# Fitting a nanobody to a mixed polar and nonpolar surface

How can a binder cover nonpolar side chains while also satisfying the backbone groups and acidic residues beside them? That is the problem posed by this site, built from helix, strand and loop, on a Regulator of ribonuclease activity B domain-containing protein from Paracoccaceae.

Target sequence: MFGLFKKKTRANKNDAVRKALAGYGDDGTRPRHVIHFAYAKKGGQDAAAAEEIIRRYLAPDVLEPAEVGDGIRFEQNREVASAEFDAMTDGLERDLAEIGWEYDGWECAVETGEEE

Starting nanobody: QVQLVESGGGLVQAGGSLRLSCAASGFNASSYIMGWYRQAPGKQRELVAAITSDNSTNYADFVKGRFTISRGNAKNTVYLQMNSLSVEDTAVYYCATVFVSSLDGSPYLKWGQGTQVTVSS

This is the structural model for those sequences.
């Protein structure tokens, strides 16, 4: 029963990335390039509304239209192994959904630093 | 957006040398794992060399000391110095970096369009 109650959550998706980074000796605590994607669903509010929500959670280094689809690519340099990071992605997903946007997740570079 | 543009390929005689360049934009390549891959006709893409943010390097066994990966004095450029080239080195060479996506948690490579290296005997 409990083994199947968990569907893939934002936290589980974030943990999957951190597990993959650990395979490179990267514990996710050093700042690295992080790229986020969000896309408008049919009937969603305009990109300006989505940008306002994004800026509540982070100050992006880059915020531009996504290359495909009707969306926004936004980028920052930061760590990805923190409660603050997970709270940010949870908030993005929740608040964007309220205006008809889907937070499609994030990707990041591997940062190996000085040691594994 | 992350872009990688390879250059410096061409036709060269066996025993000769080439220096490939990779211009990166949209990110600071000096902080990231960078690598060179190659793909010969009918073969799978294979790692040639990699360099980490702390400048540690790793080379495929077939390189046998002939190639050197390095970062340039100019920011956001990575080089592959290739010496003692042979016909077996003929391939398209790709510059790449490693990203991990939250969509599936899998590592993947971002790379450019490649630059052709052709070694003639």
């Amino acid at each position: 029963m409990f083994g199947l109650f968990k569907k893939k959550t934002r936290a589980n998706k974030n943990d999957a990335v951190r597990k993959a980074l650990a395979g490179y000796g990267d514990d996710g605590t050093r700042p690295r390039h992080v790229i986020h994607f969000a896309y408008a669903k049919k009937g969603g509010q305009d990109a300006a509304a989505a940008e306002e929500i994004i800026r509540r959670y982070l100050a992006p280094d880059v915020l531009e239209p996504a290359e495909v689809g009707d969306g926004i690519r936004f980028e920052q340099n930061r760590e990805v192994a923190s409660a603050e990071f997970d709270a940010m992605t949870d908030g993005l997903e929740r608040d964007l959904a309220e205006i008809g946007w889907e937070y499609d997740g994030w990707e990041c570079a591997v940062e190996t630093g000085e040691e594994e | 957006q992350v872009q990688l543009v390879e250059s410096g390929g061409g036709l060269v005689q066996a025993g000769g040398s080439l220096r490939l360049s990779c211009a990166a934009s949209g990110f600071n390549a000096s902080s990231y794992i960078m690598g060179w891959y190659r793909q010969a006709p009918g073969k799978q893409r294979e790692l040639v060399a990699a360099i980490t943010s702390d400048n540690s390097t790793n080379y495929a066994d077939f390189v046998k000391g002939r190639f050197t990966i390095s970062r340039g004095n100019a920011k956001n450029t990575v080089y592959l110095q290739m010496n003692s080239l042979s016909v077996e080195d003929t391939a398209v060479y790709y510059c790449a970096t490693v990203f991990v996506s939250s969509l599936d948690g899998s590592p993947y490579l971002k790379w450019g369009q490649g630059t052709q290296v052709t070694v003639s005997s």

All structures and binding outcomes here come from computation, not measurement. Numbering runs sequentially along each chain and follows no antibody scheme. Target residues are always marked as such, and all others belong to the binder. Each variant is compared with the reference, the best design so far.

## The CDR loops across the site

Problem. Gly105 in CDR3 only grazes the helix at target Ala16, Val17 and Ala20. If we make Gly105Met, do we lose affinity?

Solution. Yes, predicted affinity falls. The variant cannot be placed reliably on the target, so contacts offer no explanation.

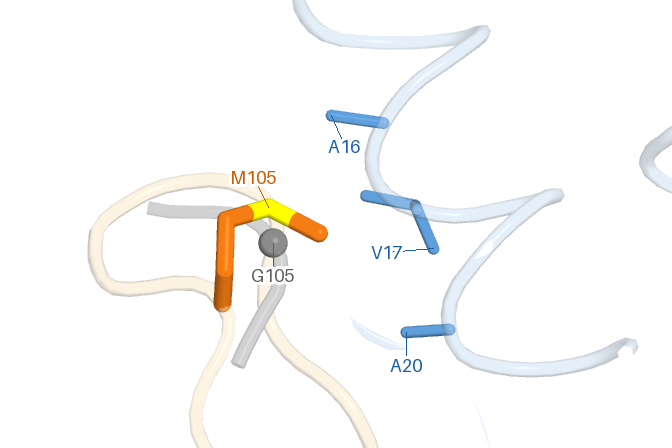
Gly105Met is shown with the old residue in gray, the new in orange, and target Ala16, Val17 and Ala20 in blue. The close-ups each come from a single predicted structure, whose polar contacts are dashed; the text goes by what most predictions agree on, which may be fewer bonds.

Problem. Ser53 in CDR2 hydrogen-bonds to the backbone of target Gly113. Would you expect Ser53Gly to loosen the binder's hold?

Solution. No, the modelled hold tightens, and this variant becomes the reference. The Gly53 backbone bonds to target Thr112, while Ser30 gains a hydrogen bond to target Glu114, and Ser31 to target Glu111 and Thr112. Removing the side chain probably lets both CDRs settle against the target loop.

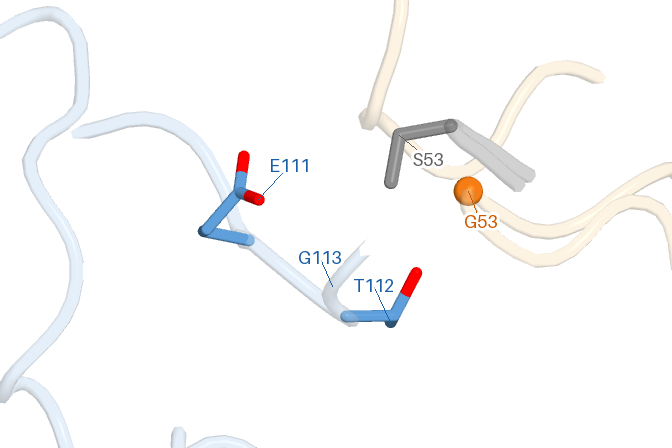
Ser53Gly is shown with target Glu111, Thr112 and Gly113.

Problem. Ser31 in CDR1 hydrogen-bonds to target Glu111 and Thr112 and lies against target Gly113 and Glu114. Is binding enhanced by Ser31Tyr?

Solution. No, predicted binding is essentially unaltered, and the reference stands. Tyrosine keeps the backbone pairing with target Thr112 and rests on target Arg30 and Glu111, perhaps offsetting lost hydrogen bonds.

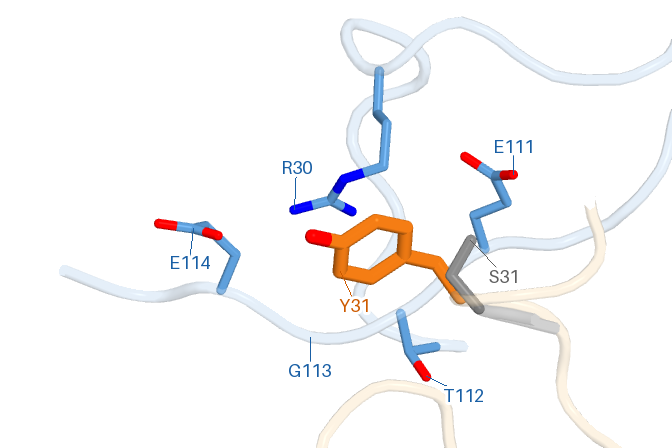
Ser31Tyr is shown with target Arg30 and Glu111 through Glu114.

Problem. Ser102 in CDR3 lies against target Trp106, bonding to that residue's backbone through its own backbone and hydroxyl. Suppose Ser102Gly were present. Would this be a poorer binder?

Solution. Yes, a far poorer one is predicted. The backbone pairing survives, but the hydroxyl bond goes, and Val100 loses contact with target Val17 and Ala20. Serine probably anchors CDR3 in a way that flexible glycine cannot.

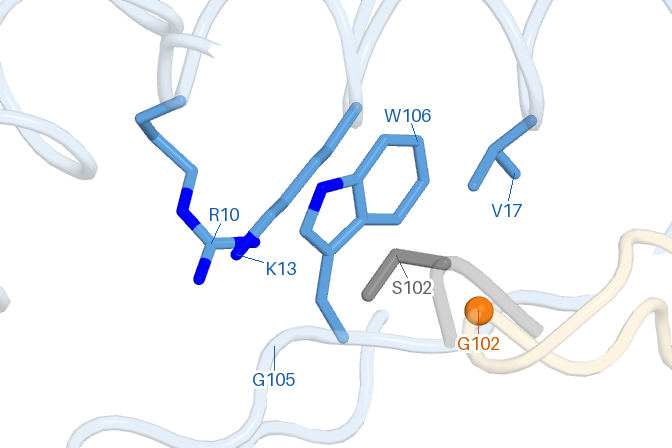
Ser102Gly is shown with target Lys13, Val17, Gly105 and Trp106.

Problem. Val98 in CDR3 touches target Tyr24 and Val110, pairing backbones with the latter. Does Val98Phe strengthen the binder's hold?

Solution. No, computed binding gets much weaker. Phenylalanine keeps those contacts, but Ser31 loses some of its hold on the target loop and Val100 leaves target Ala20. The ring may be bulky enough to displace its neighbours.

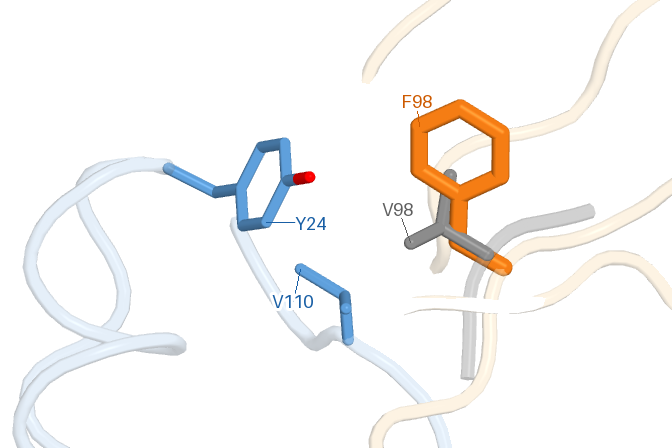
Val98Phe is shown with target Tyr24 and Val110.

## Along the target's acidic loop

Problem. Asp54 in CDR2 pairs backbones with target Gly113. If we make Asp54Thr, do we lose affinity?

Solution. No, we gain predicted affinity, and the substitution joins the reference. Threonine rests against target Glu114 in place of that pairing. Removing a negative charge near target Glu114 and Glu115 plausibly relieves repulsion.

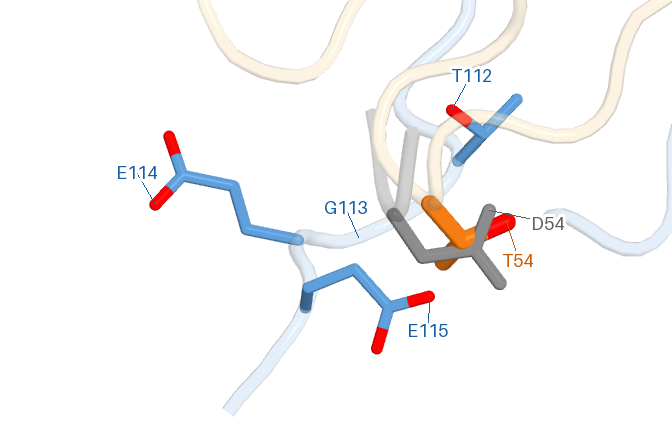
Asp54Thr is shown with target Thr112 through Glu115.

Problem. With Thr54 present, Ser31 still bonds to target Glu111 and Thr112. Would you expect Ser31Tyr to loosen the hold now?

Solution. Yes, the modelled hold loosens. Tyrosine lies along target Glu111, Gly113 and Glu114, and Ser30 again loses its bond to target Glu114. This time the ring makes no contact with target Arg30, which may leave the lost hydrogen bonds uncompensated.

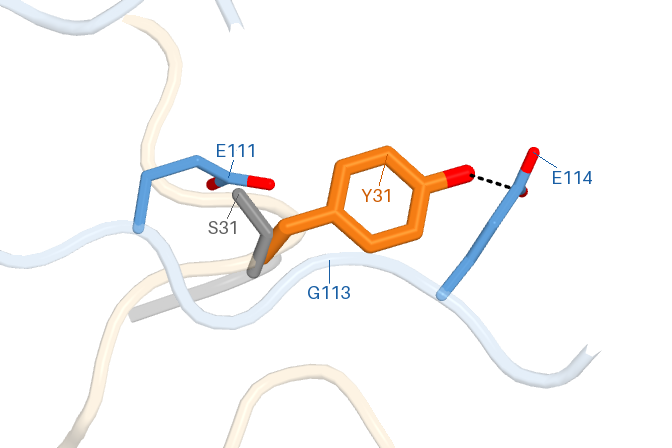
Ser31Tyr is shown with target Glu111, Gly113 and Glu114.

Problem. Val98 still sits against target Tyr24 and Val110, the latter at the loop's start. Is binding enhanced by Val98Leu?

Solution. No, computed binding is essentially unaltered, so valine stays. Leucine makes the same contacts, and Thr52 now reaches target Thr112. The space seems to admit a somewhat larger aliphatic group more readily than an aromatic ring.

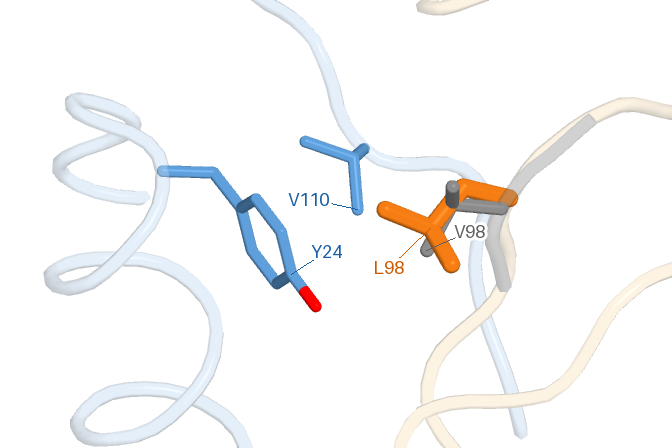
Val98Leu is shown with target Tyr24 and Val110.

Problem. Ser30 in CDR1 hydrogen-bonds to target Glu114. Suppose Ser30Ala were present. Would this be a poorer binder?

Solution. No, it is predicted to be about as good, and the reference stands. Alanine only brushes target Glu114, while Tyr32 gains contact with target His33. The lost bond may be worth little because water can replace it.

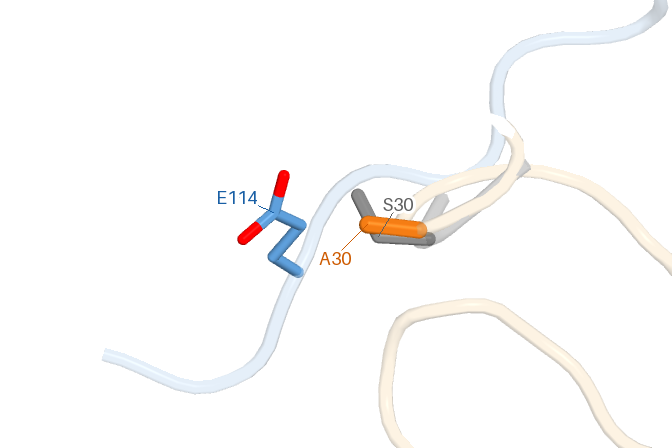
Ser30Ala is shown with target Glu114.

## CDR3 along the target strand

Problem. Ser101 makes only glancing contact with target Val17, Trp106 and Glu107. Does Ser101Leu strengthen binding?

Solution. No, predicted binding gets much weaker. Leucine presses against target Glu107, which loses its salt bridge to binder Lys110, and Val100 leaves target Ala20. Crowding a carboxylate with hydrocarbon while separating it from its partner is probably costly.

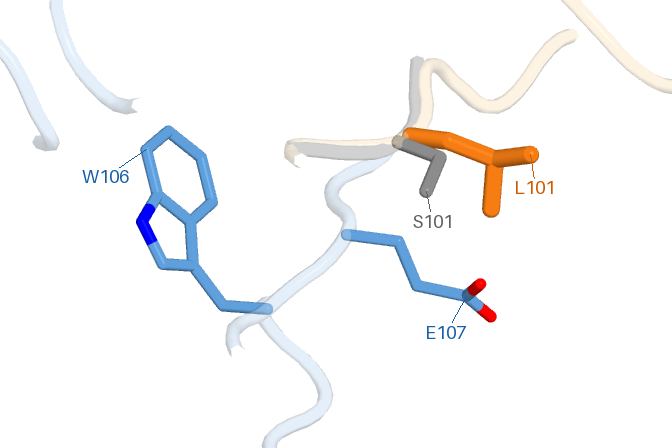
Ser101Leu is shown with target Trp106 and Glu107.

Problem. Tyr108 lies against target Glu107 and hydrogen-bonds to it. If we make Tyr108Phe, do we lose affinity?

Solution. No, computed affinity rises, making this the reference. The ring still meets target Glu107, while Tyr32 gains contact with target His33 and Thr52 with target Thr112. The hydroxyl may be dispensable because Lys110 already pairs with that glutamate, though the local contacts do not explain the gain.

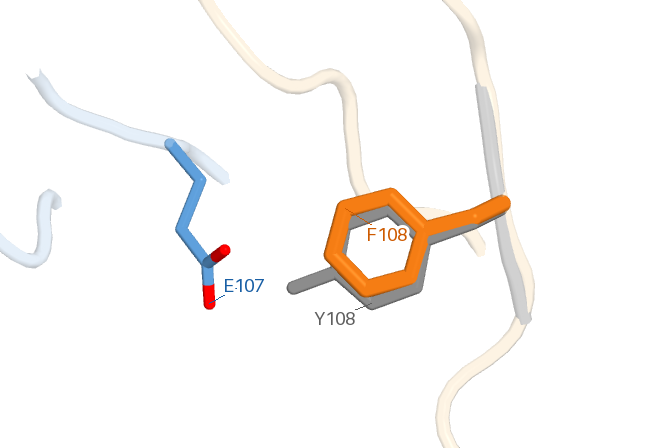
Tyr108Phe is shown with target Glu107.

Problem. With Phe108 present, Val98 retains its contacts with target Tyr24 and Val110. Would you expect Val98Leu to loosen the hold?

Solution. No, the predicted hold is about the same, and valine is retained. Leucine reproduces the side-chain contacts and backbone pairing, again suggesting a little spare room.

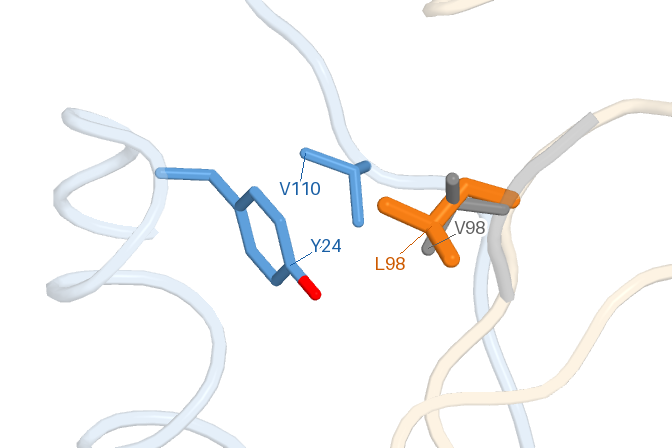
Val98Leu is shown beside target Tyr24 and Val110.

Problem. Phe99 spreads across target His33, Ile35, Glu107, Cys108 and Ala109. Is binding enhanced by Phe99Gly?

Solution. No, modelled binding is greatly diminished. Glycine scarcely reaches target Cys108, the binder shifts, and Ser30 and Ser31 lose hydrogen bonds to the target loop. The ring apparently both covers the strands and orients the nanobody.

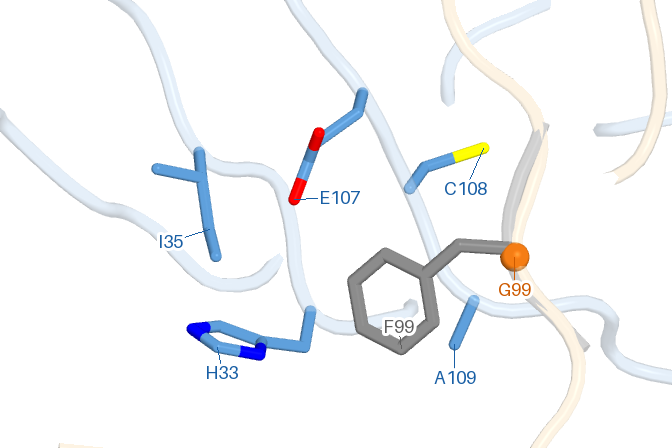
Phe99Gly is shown with target His33, Ile35 and Glu107 through Ala109.

## The surfaces around the strand

Problem. Tyr32 in CDR1 touches target Arg32, His33, Ala109 and Glu111, and bonds to the backbone of target His33. Suppose Tyr32Ser were present. Would this be a poorer binder?

Solution. No, it is expected to bind about as well, and the reference stands. Serine bonds to the backbone of target Val110, which may compensate for the missing ring.

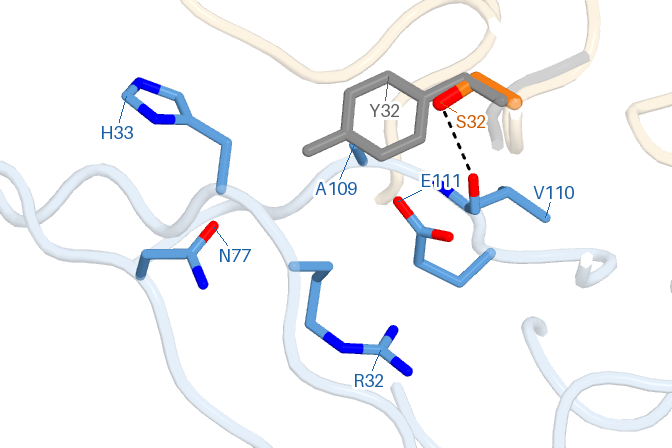
Tyr32Ser is shown with target Arg32, His33 and Ala109 through Glu111.

Problem. Val100 in CDR3 nestles against target Val17, Ala20 and Leu21 and pairs backbones with target Cys108. Does Val100Met strengthen binding?

Solution. No, predicted binding gets weaker. Methionine keeps these contacts and extends to target Tyr24 and Val110, but Val98 and Pro107 lose touch with that tyrosine. The longer chain seems to gain its contacts at its neighbours' expense.

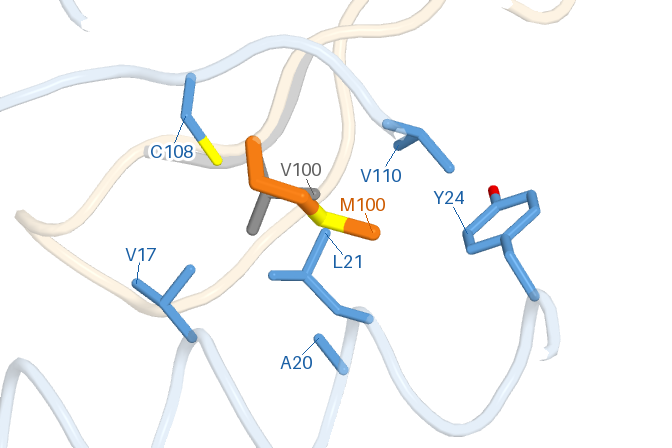
Val100Met is shown with target Val17, Ala20, Leu21, Tyr24, Cys108 and Val110.

Problem. Gly53 in CDR2 bonds through its backbone to target Thr112. If we make Gly53Ile, do we lose affinity?

Solution. Yes, computed affinity falls sharply. Isoleucine meets target Glu111 instead, and the bonds from Ser30 to target Glu114 and from Ser31 to target Glu111 disappear. As with serine, a side chain here probably obstructs close approach to the loop.

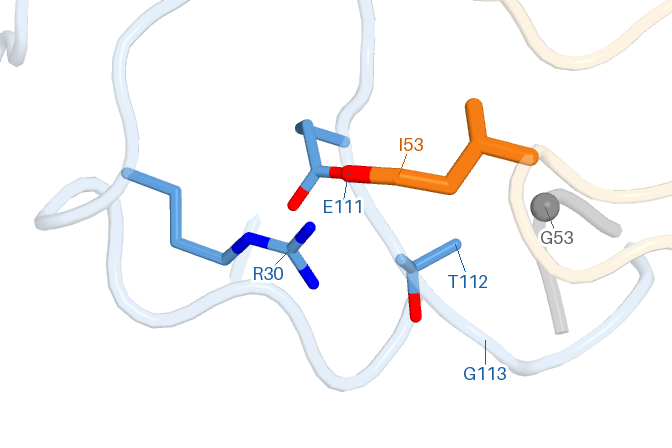
Gly53Ile is shown with target Arg30 and Glu111 through Gly113.

## What this target wants

The best design is Ser53Gly+Asp54Thr+Tyr108Phe. It is predicted to bind far better than the start, and its interface is modelled with confidence.

Final nanobody: QVQLVESGGGLVQAGGSLRLSCAASGFNASSYIMGWYRQAPGKQRELVAAITGTNSTNYADFVKGRFTISRGNAKNTVYLQMNSLSVEDTAVYYCATVFVSSLDGSPFLKWGQGTQVTVSS

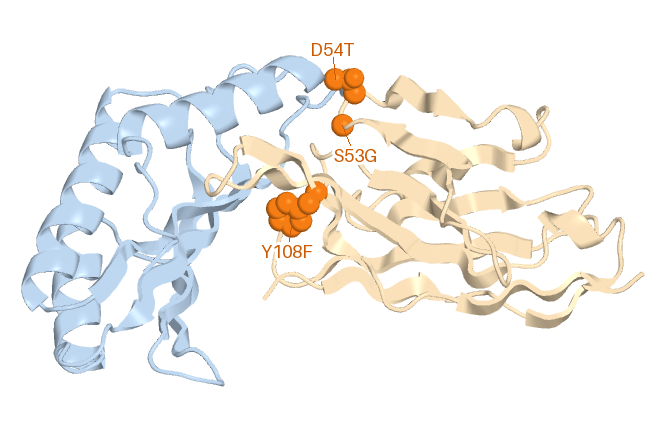
The final complex is shown with the target in pale blue, the binder in pale orange and the substituted side chains as orange spheres.

The predictions favor a CDR3 whose positions 98, 100 and 102 pair backbones with target Val110, Cys108 and Trp106. Its side chains supply the fit: the Phe99 ring over the strands, compact Val100 against the helix, valine or leucine at 98, and the Ser102 hydroxyl bonded to the target backbone. Around target Glu107, they favor small Ser101 and phenylalanine at 108, with the Lys110 salt bridge intact.

At the acidic loop, the predictions prefer glycine at 53, neutral threonine over aspartate at 54, and serine at 31. Positions 30 and 32 tolerate the smaller residues tried.

Predicted binding suffers when Phe99 or Ser102 loses its side chain, and when too much bulk is added at 53, 98, 100, 101 or 105. On this surface, a substitution is best judged by its effect on neighbouring contacts as well as by those it makes itself.